# Antibody swaps against a DUF982 domain-containing protein

The surface covered by this antibody Fv had two main parts: a helical face bearing leucines and a tryptophan, and neighbouring strands offering serines, an arginine and exposed backbone. It belonged to a DUF982 domain-containing protein from Alphaproteobacteria.

Target sequence: MRKLPKPTEQELREGPQAVSFLIANGNARQSCILQTSFPTKVQAQRYLLTNWPAVEKMARDALATGAVEDGQIKLVMP

Starting design: VH: QITLKESGPTLVKPTQTLTLTCTFSGFSLSTVLVGISWIRQPPGKALEWLASIDWRDTKYYNPSLKSRLTVTKDTSKNQVVLTMTNMDPVDTATYYCARLYLNAMDYWGQGTLVTVSS VL: DIQMTQSPSSLSTSVGDRVTITCRASQDITDYLAWYQQKPGKAPKLLIYDADVLQSGVASRFSGSGSGTDFTFTISSLQPEDVATYFCQQLLGNPLTFGQGTKLEIK

Modelled complex:
């Protein structure tokens, strides 16, 4: 099944969805969030999974430069 | 259809090493961001996470048990193996494997009860 | 370790009632929180992930909310098949940790 999901009432109120994920940092994990342009969490997650090499590189580059805000790396979909 | 199943001995003696195998289908450990976790639940008690292994072969262990645990995978066989040394009666529990994906354990095996009897 | 404390430990209520279960993390876990249902003799089943996202195939009467340290799980109208123990789990810290569970029964 490949139907596009319809936004929930909460998703409509929130607008474009972000997806959170973790990357390994030694024995710890670094929290990241990717702001997307998609109206649903499902679409945002699909983007993350489909584009993982690019998203991981963005997160790794941000980690390497110390671009961490409130314990989280904040990324925007290219 | 995604399924997981635990296999291994159901009775071990104190000091013995437990080896459990998780065999799964409907997905591959070569899939990006997929992992397999091992969790146990003593009768009537809370779940305790033991270890995870992911698609990159990164291994994570509960620090309180790390010296006793080894997790490995065979991606071609769709199997993950947990080894736990020096078993004790307090380790009696149902042992589960579960798929770790998208920030949750979304599919679980049925579990296998392992009794450690002195 | 990040400790997860659920409340209440048990709950008895009527079919059709609204059920609320809370989970408190000892440290900020952002939204890395899942809710599971476990029936006797069965493995847990994922209901909600990322604190408020309903898993595919899960009934819409289940919902979650919260971020940071305080999280809420709700059943909008209790059904007979919802009798189970419910667990929260954090997925940020090492070790991954579960709440102690809330046993839900029908009067």
């Amino acid at each position: 099944m490949r139907k596009l999901p319809k936004p929930t009432e909460q998703e409509l109120r929130e607008g474009p969805q972000a997806v959170s994920f973790l990357i390994a940092n030694g024995n710890a994990r670094q929290s990241c969030i990717l702001q997307t342009s998609f109206p649903t969490k499902v679409q945002a997650q699909r983007y993350l999974l489909t584009n993982w090499p690019a998203v991981e590189k963005m997160a790794r580059d941000a980690l390497a430069t110390g671009a961490v805000e409130d314990g989280q790396i904040k990324l925007v979909m290219p | 259809q995604i399924t997981l199943k635990e296999s291994g001995p159901t009775l071990v003696k104190p000091t013995q090493t437990l080896t459990l195998t998780c065999t799964f289908s409907g997905f591959s450990l070569s899939t990006v961001l997929v992992g397999i976790s091992w969790i146990r639940q003593p009768p009537g008690k809370a779940l305790e996470w033991l270890a995870s292994i992911d698609w990159r072969d990164t291994k994570y262990y509960n620090p309180s048990l790390k010296s006793r645990l080894t997790v490995t995978k065979d991606t071609s066989k769709n199997q993950v193996v947990l080894t736990m040394t020096n078993m004790d009666p307090v380790d009696t529990a149902t042992y589960y494997c579960a798929r770790l994906y998208l920030n949750a354990m979304d599919y679980w095996g049925q579990g296998t009860l392992v009794t450690v009897s002195s | 370790d990040i400790q997860m404390t659920q409340s209440p430990s048990s709950l008895s209520t009527s079919v059709g009632d609204r059920v609320t279960i809370t989970c408190r993390a000892s440290q900020d876990i952002t939204d890395y929180l899942a809710w599971y249902q476990q029936k006797p003799g069965k493995a847990p089943k994922l209901l909600i992930y990322d604190a408020d996202v309903l898993q595919s195939g899960v009934a819409s009467r289940f919902s979650g909310s919260g971020s940071g340290t305080d999280f809420t799980f709700t059943i909008s109208s209790l059904q007979p098949e919802d009798v189970a123990t419910y667990f929260c789990q954090q997925l940020l810290g090492n070790p991954l940790t579960f709440g102690q569970g809330t046993k839900l029964e029908i009067k």

Every structure and ranking here came from prediction, with no affinity measured. Binder residues are marked VH or VL and numbered sequentially along each chain; unmarked residues are the target's.

At the start, VH Val32, Leu33, Tyr101 and Leu102 covered the helical patch formed by Leu49 and Trp52. VL Tyr32 lay across the strands, and the backbone of CDR-L3 hydrogen-bonded to Arg29.

## VH L102A and N103I

The first variant, VH L102A with N103I, ranked far worse than the start. In CDR-H3, VH Leu102 had rested against Leu49, while VH Asn103 had hydrogen-bonded to the Ser20 backbone. The variant could not be placed reliably. Alanine offers less nonpolar surface and isoleucine has no polar side chain, so either swap could have been responsible.

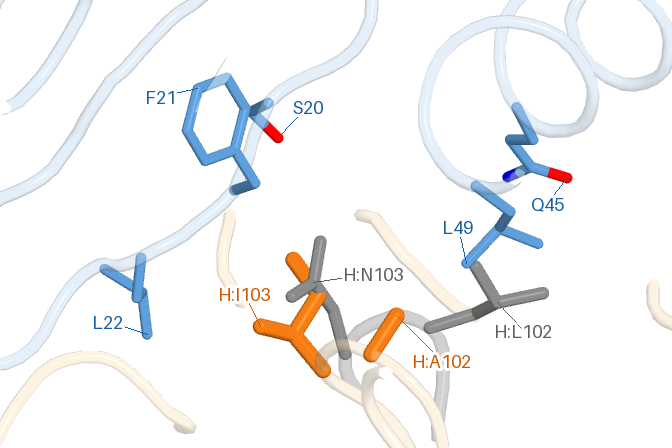
VH L102A and N103I are overlaid on the earlier pose near Ser20 and Leu49, with old side chains gray, new ones orange and target residues blue. Each close-up shows one of several predicted models, with close polar atoms joined by dashes; the text follows the consensus of the predictions, so the two can differ.

## VH Y101V

On its own, VH Y101V brought a large predicted loss. The tyrosine of CDR-H3 had leaned on Leu49, and with valine no dependable binding arrangement emerged. A short, branched side chain probably could not reach as far as the ring.

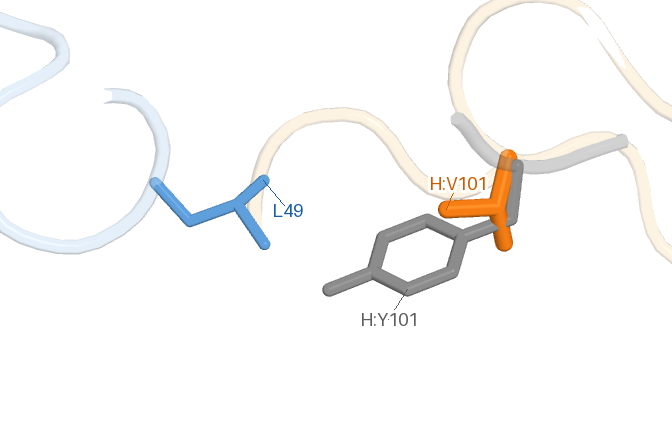
VH Y101V is overlaid on the earlier pose beside Leu49.

## VL D31Y and L92E

Combining VL D31Y and L92E put the variant far behind in the prediction. VL Asp31 in CDR-L1 had hydrogen-bonded to Ser20, and the backbone of VL Leu92 in CDR-L3 to Arg29. The new contacts were uncertain, leaving both tyrosine's bulk and glutamate's charge as possible causes.

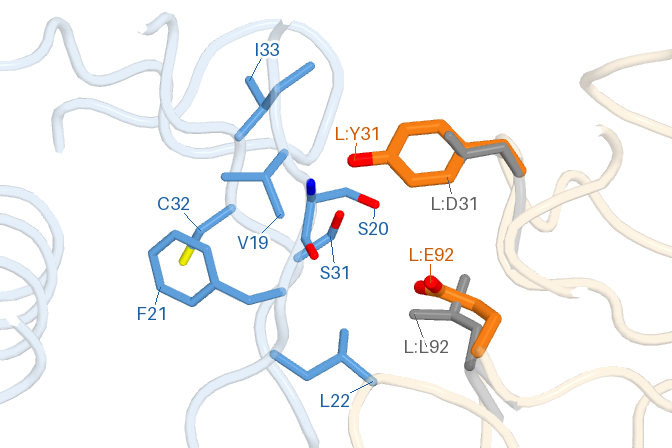
VL D31Y and L92E are overlaid on the earlier pose near Ser20, Leu22 and Ser31.

## VL D52N

With VL D52N, the modelled interface improved. The aspartate in CDR-L2 had sat close to another negative charge, Glu14, whereas asparagine merely brushed Gln10. Since the two side chains are similar in size, relief of repulsion was the likely explanation. This variant became the working design, the basis for subsequent swaps.

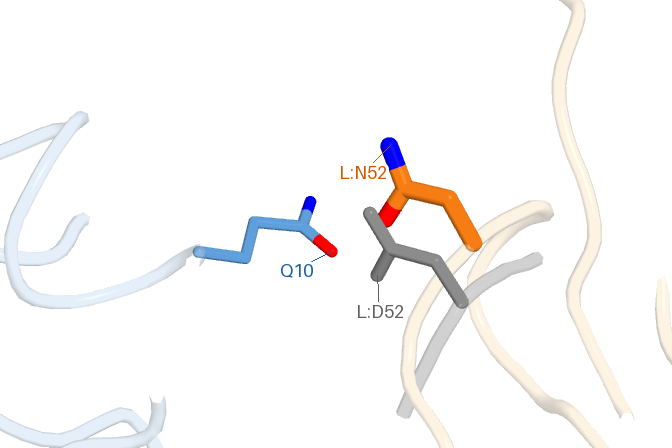
VL D52N is shown beside Gln10.

## VL Y32P and L96Y

The pair VL Y32P and L96Y ranked far worse than the working design. VL Tyr32 had covered Ser20, Phe21, Leu22 and Ser31, hydrogen-bonding to Ser31 and the Phe21 backbone; VL Leu96 had only grazed Arg29. No trustworthy pose remained. Proline removed the ring and may have distorted CDR-L1, although the added tyrosine could also have interfered.

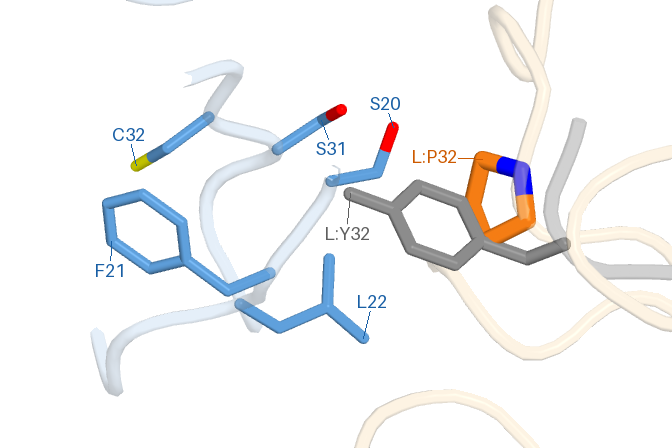
VL Y32P is shown with Ser20, Phe21, Leu22, Ser31 and Cys32.

## VL D50E and L91S

A large predicted loss followed VL D50E with L91S. VL Asp50 had made only light contact with Ser20, as had VL Leu91 with Leu22 and Arg29. The variant's placement was unresolved, and those faint earlier contacts did not explain so large an effect.

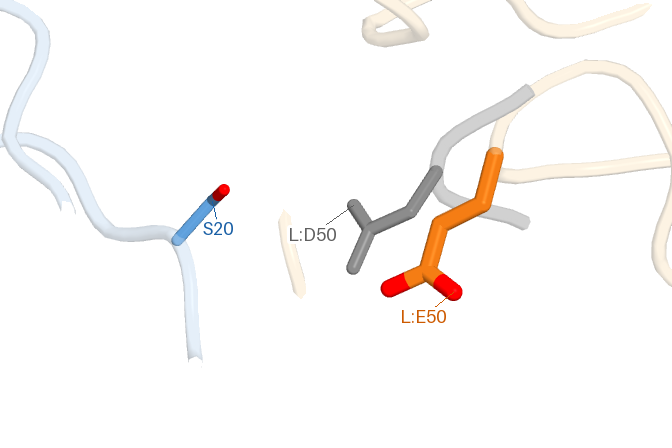
VL D50E is shown beside Ser20.

## VH L102D and VL N52H

The modelled interface deteriorated sharply with VH L102D and VL N52H. In the working design, VH Leu102 lay against Gln45 and Leu49, and VL Asn52 skimmed Gln10. The variant had no well-defined pose. Burying a carboxylate in place of leucine was plausibly costly, but the histidine's share could not be separated.

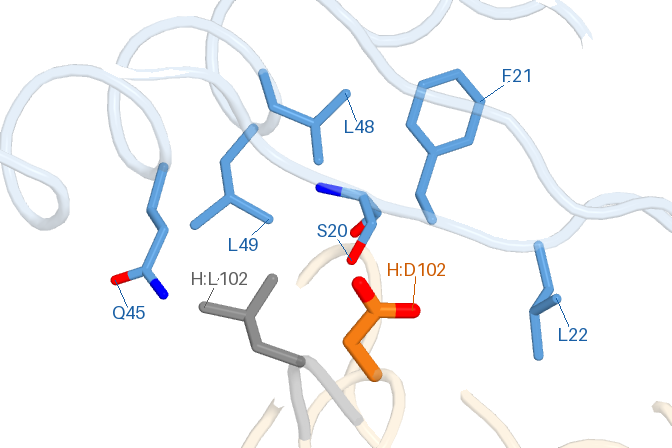
VH L102D is overlaid on the earlier pose near Gln45, Leu48 and Leu49.

## VH Y101F and VL G93S

VH Y101F together with VL G93S came out ahead in the prediction, and both swaps were kept. Phenylalanine preserved the packing against Leu49, suggesting, alongside the valine result, that the ring mattered more than its hydroxyl. VL Ser93 touched Arg29 only lightly, without the backbone hydrogen bond that glycine had made. These contacts left the gain unexplained.

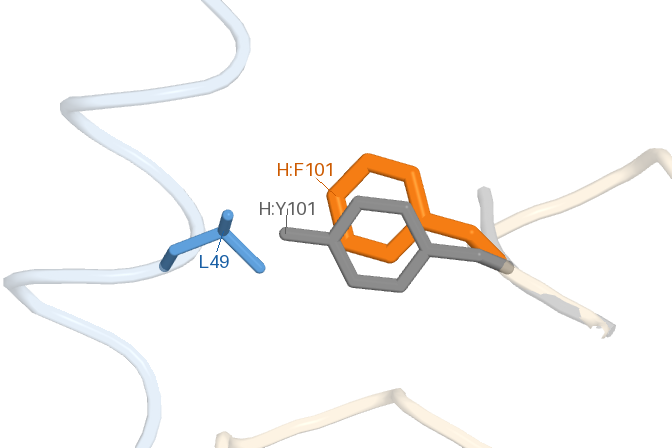
VH Y101F is shown beside Leu49.

## VL D31T and N94Y

VL D31T and N94Y produced a predicted gain and entered the working design. By then VL Asp31 had no persistent target contact, and threonine made none either. VL Tyr94 settled against Arg29, which asparagine had scarcely reached. Aromatic rings pair well with arginine's flat, charged end, so this may have helped, though neither swap was tested alone. Elsewhere, VH Asn103 lost a hydrogen bond to Ser20, and VL Leu92 its packing against Leu22.

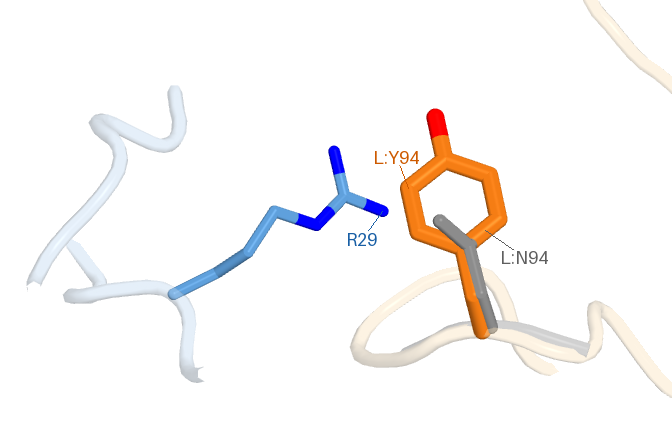
VL N94Y is shown beside Arg29.

## VL T30V and L92K

Together, VL T30V and L92K were expected to enhance affinity, and both were carried forward. VL Val30 grazed Ser31 and Gln72 just as threonine had. VL Lys92 kept its backbone hydrogen bond to Arg29, while adding packing against Leu22 and a hydrogen bond to the Arg29 backbone. Lysine's long hydrocarbon stem and polar tip may have suited this mixed site, though valine could have contributed too.

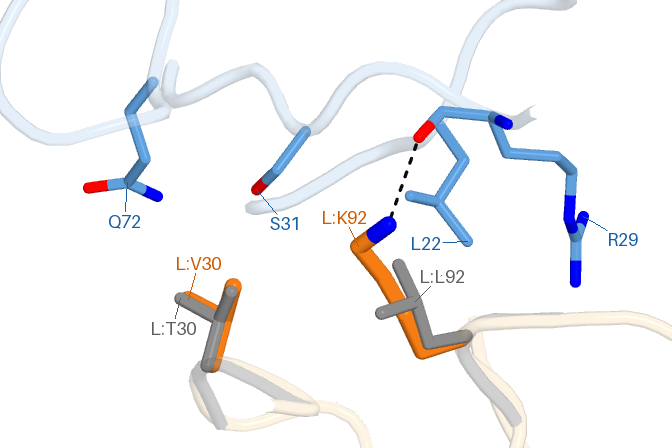
VL L92K and T30V are shown with Leu22, Arg29, Ser31 and Gln72.

## VL V53Y

VL V53Y left the ranking essentially unchanged and was not kept. The valine in CDR-L2 had rested on Lys41; tyrosine also reached Gln10 and Glu14, hydrogen-bonding to the latter. Meanwhile, VL Tyr49 gained packing against Lys41 but lost its hydrogen bond to Gln45. The gains and losses may have cancelled.

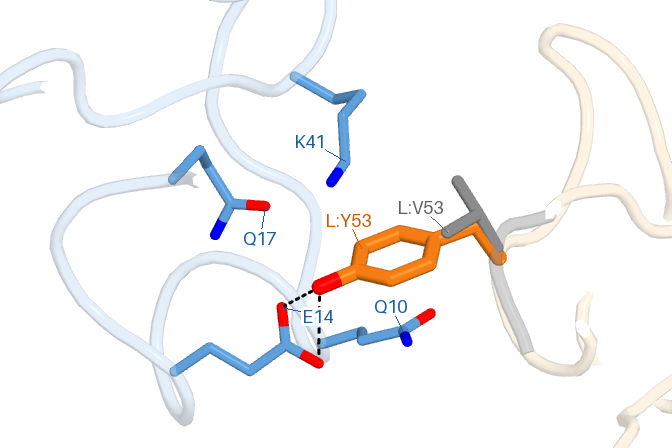
VL V53Y is shown with Gln10, Glu14, Gln17 and Lys41.

## VL V30A and L91Q

The variant carrying VL V30A and L91Q came out behind in the prediction. Alanine gave up valine's slight contacts with Ser31 and Gln72, while VL Gln91 retained the backbone hydrogen bond to Arg29. Both variants with a polar replacement for VL Leu91 had now lost ground, hinting that leucine supported the loop, but each included another swap.

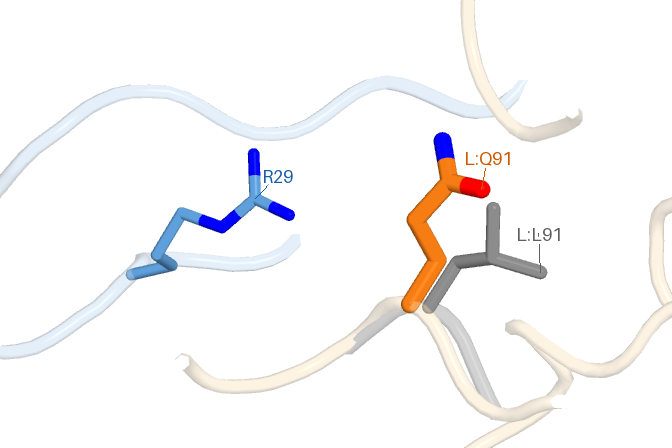
VL L91Q is shown beside Arg29.

## VH F101R and VL Y49F

VH F101R with VL Y49F was expected to reduce affinity. Arginine hardly reached Leu49, where the ring had packed. In the framework, VL Phe49 still lay against Gln45 but lacked the hydroxyl needed to hydrogen-bond to it. Either change could have hurt. Nearby packing also shifted, with VH Leu102 engaging Leu49 and VH Leu33 releasing Leu48.

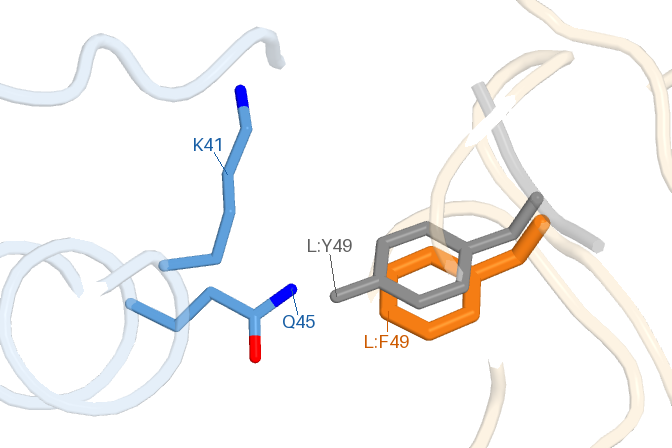
VL Y49F is shown with Lys41 and Gln45.

## VH W55Y

VH W55Y ranked about level with the working design, which stayed as it was. The tryptophan in CDR-H2 had made only glancing contact with Trp52. Tyrosine hydrogen-bonded to that residue, and VH Val32 gained packing against Leu49. A new hydrogen bond often just replaces one to water, perhaps explaining the lack of benefit.

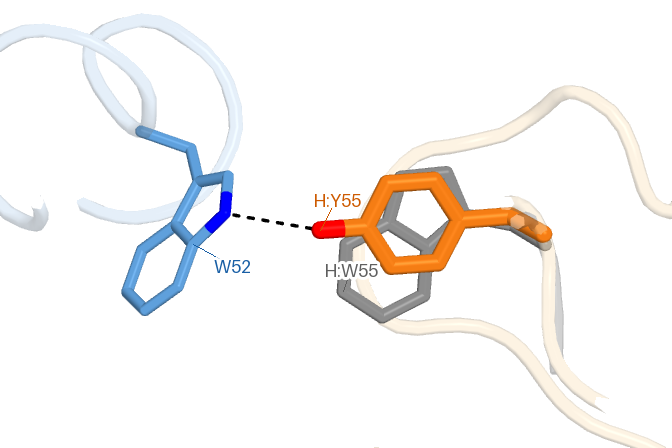
VH W55Y is shown beside Trp52.

## VL Y32F and Y94N

The prediction held roughly steady with VL Y32F and Y94N, and neither was adopted. VL Phe32 covered the same strand residues as tyrosine, without the hydrogen bonds to Phe21 and Ser31. VL Asn94 exchanged packing against Arg29 for a hydrogen bond to it. The ring at VL position 32 thus seemed more important than its hydroxyl, although the swaps might have offset each other.

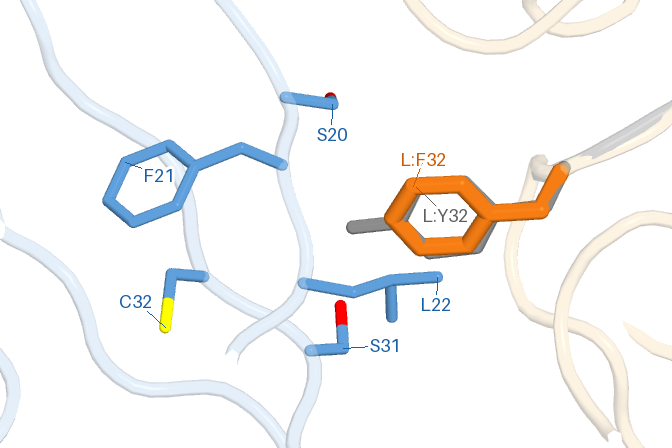
VL Y32F is shown with Ser20, Phe21, Leu22, Ser31 and Cys32.

## The final design and the target's preferences

The best design carried VH Y101F and VL T30V, D31T, D52N, L92K, G93S and N94Y. It ranked far better than the start, and its interface was predicted with confidence.

Final design: VH: QITLKESGPTLVKPTQTLTLTCTFSGFSLSTVLVGISWIRQPPGKALEWLASIDWRDTKYYNPSLKSRLTVTKDTSKNQVVLTMTNMDPVDTATYYCARLFLNAMDYWGQGTLVTVSS VL: DIQMTQSPSSLSTSVGDRVTITCRASQDIVTYLAWYQQKPGKAPKLLIYDANVLQSGVASRFSGSGSGTDFTFTISSLQPEDVATYFCQQLKSYPLTFGQGTKLEIK

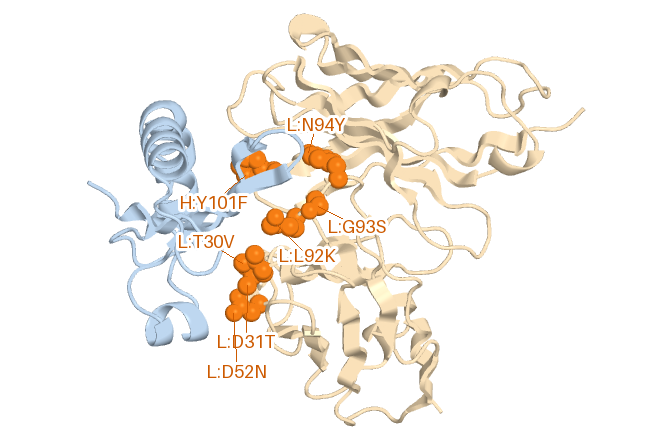
The final complex is shown with the target pale blue, the binder pale orange and side chains that differ from the start as orange spheres.

On the helical face, the predictions favored nonpolar cover for Leu48, Leu49 and Trp52, supplied by VH Val32, Leu33 and an aromatic ring at VH position 101. Beside these, VH Leu102 packed against Gln45 and VL Tyr49 hydrogen-bonded to it. Near Glu14, neutral asparagine was preferred to aspartate at VL position 52.

On the strands, the favored designs kept an aromatic ring at VL position 32 and the polar VH Asn103 by the Ser20 backbone. They held Arg29 through the backbone of VL Leu91 and Lys92, with the lysine also reaching Leu22. VL Tyr94 added packing without appearing indispensable.

The predictions argued against shortening VH position 101 to valine. Less directly, through paired swaps, they disfavored charge at VH positions 101 and 102, proline at VL position 32 and polar residues at VL position 91. Extra contacts from VL position 53 or VH position 55 brought no clear predicted advantage.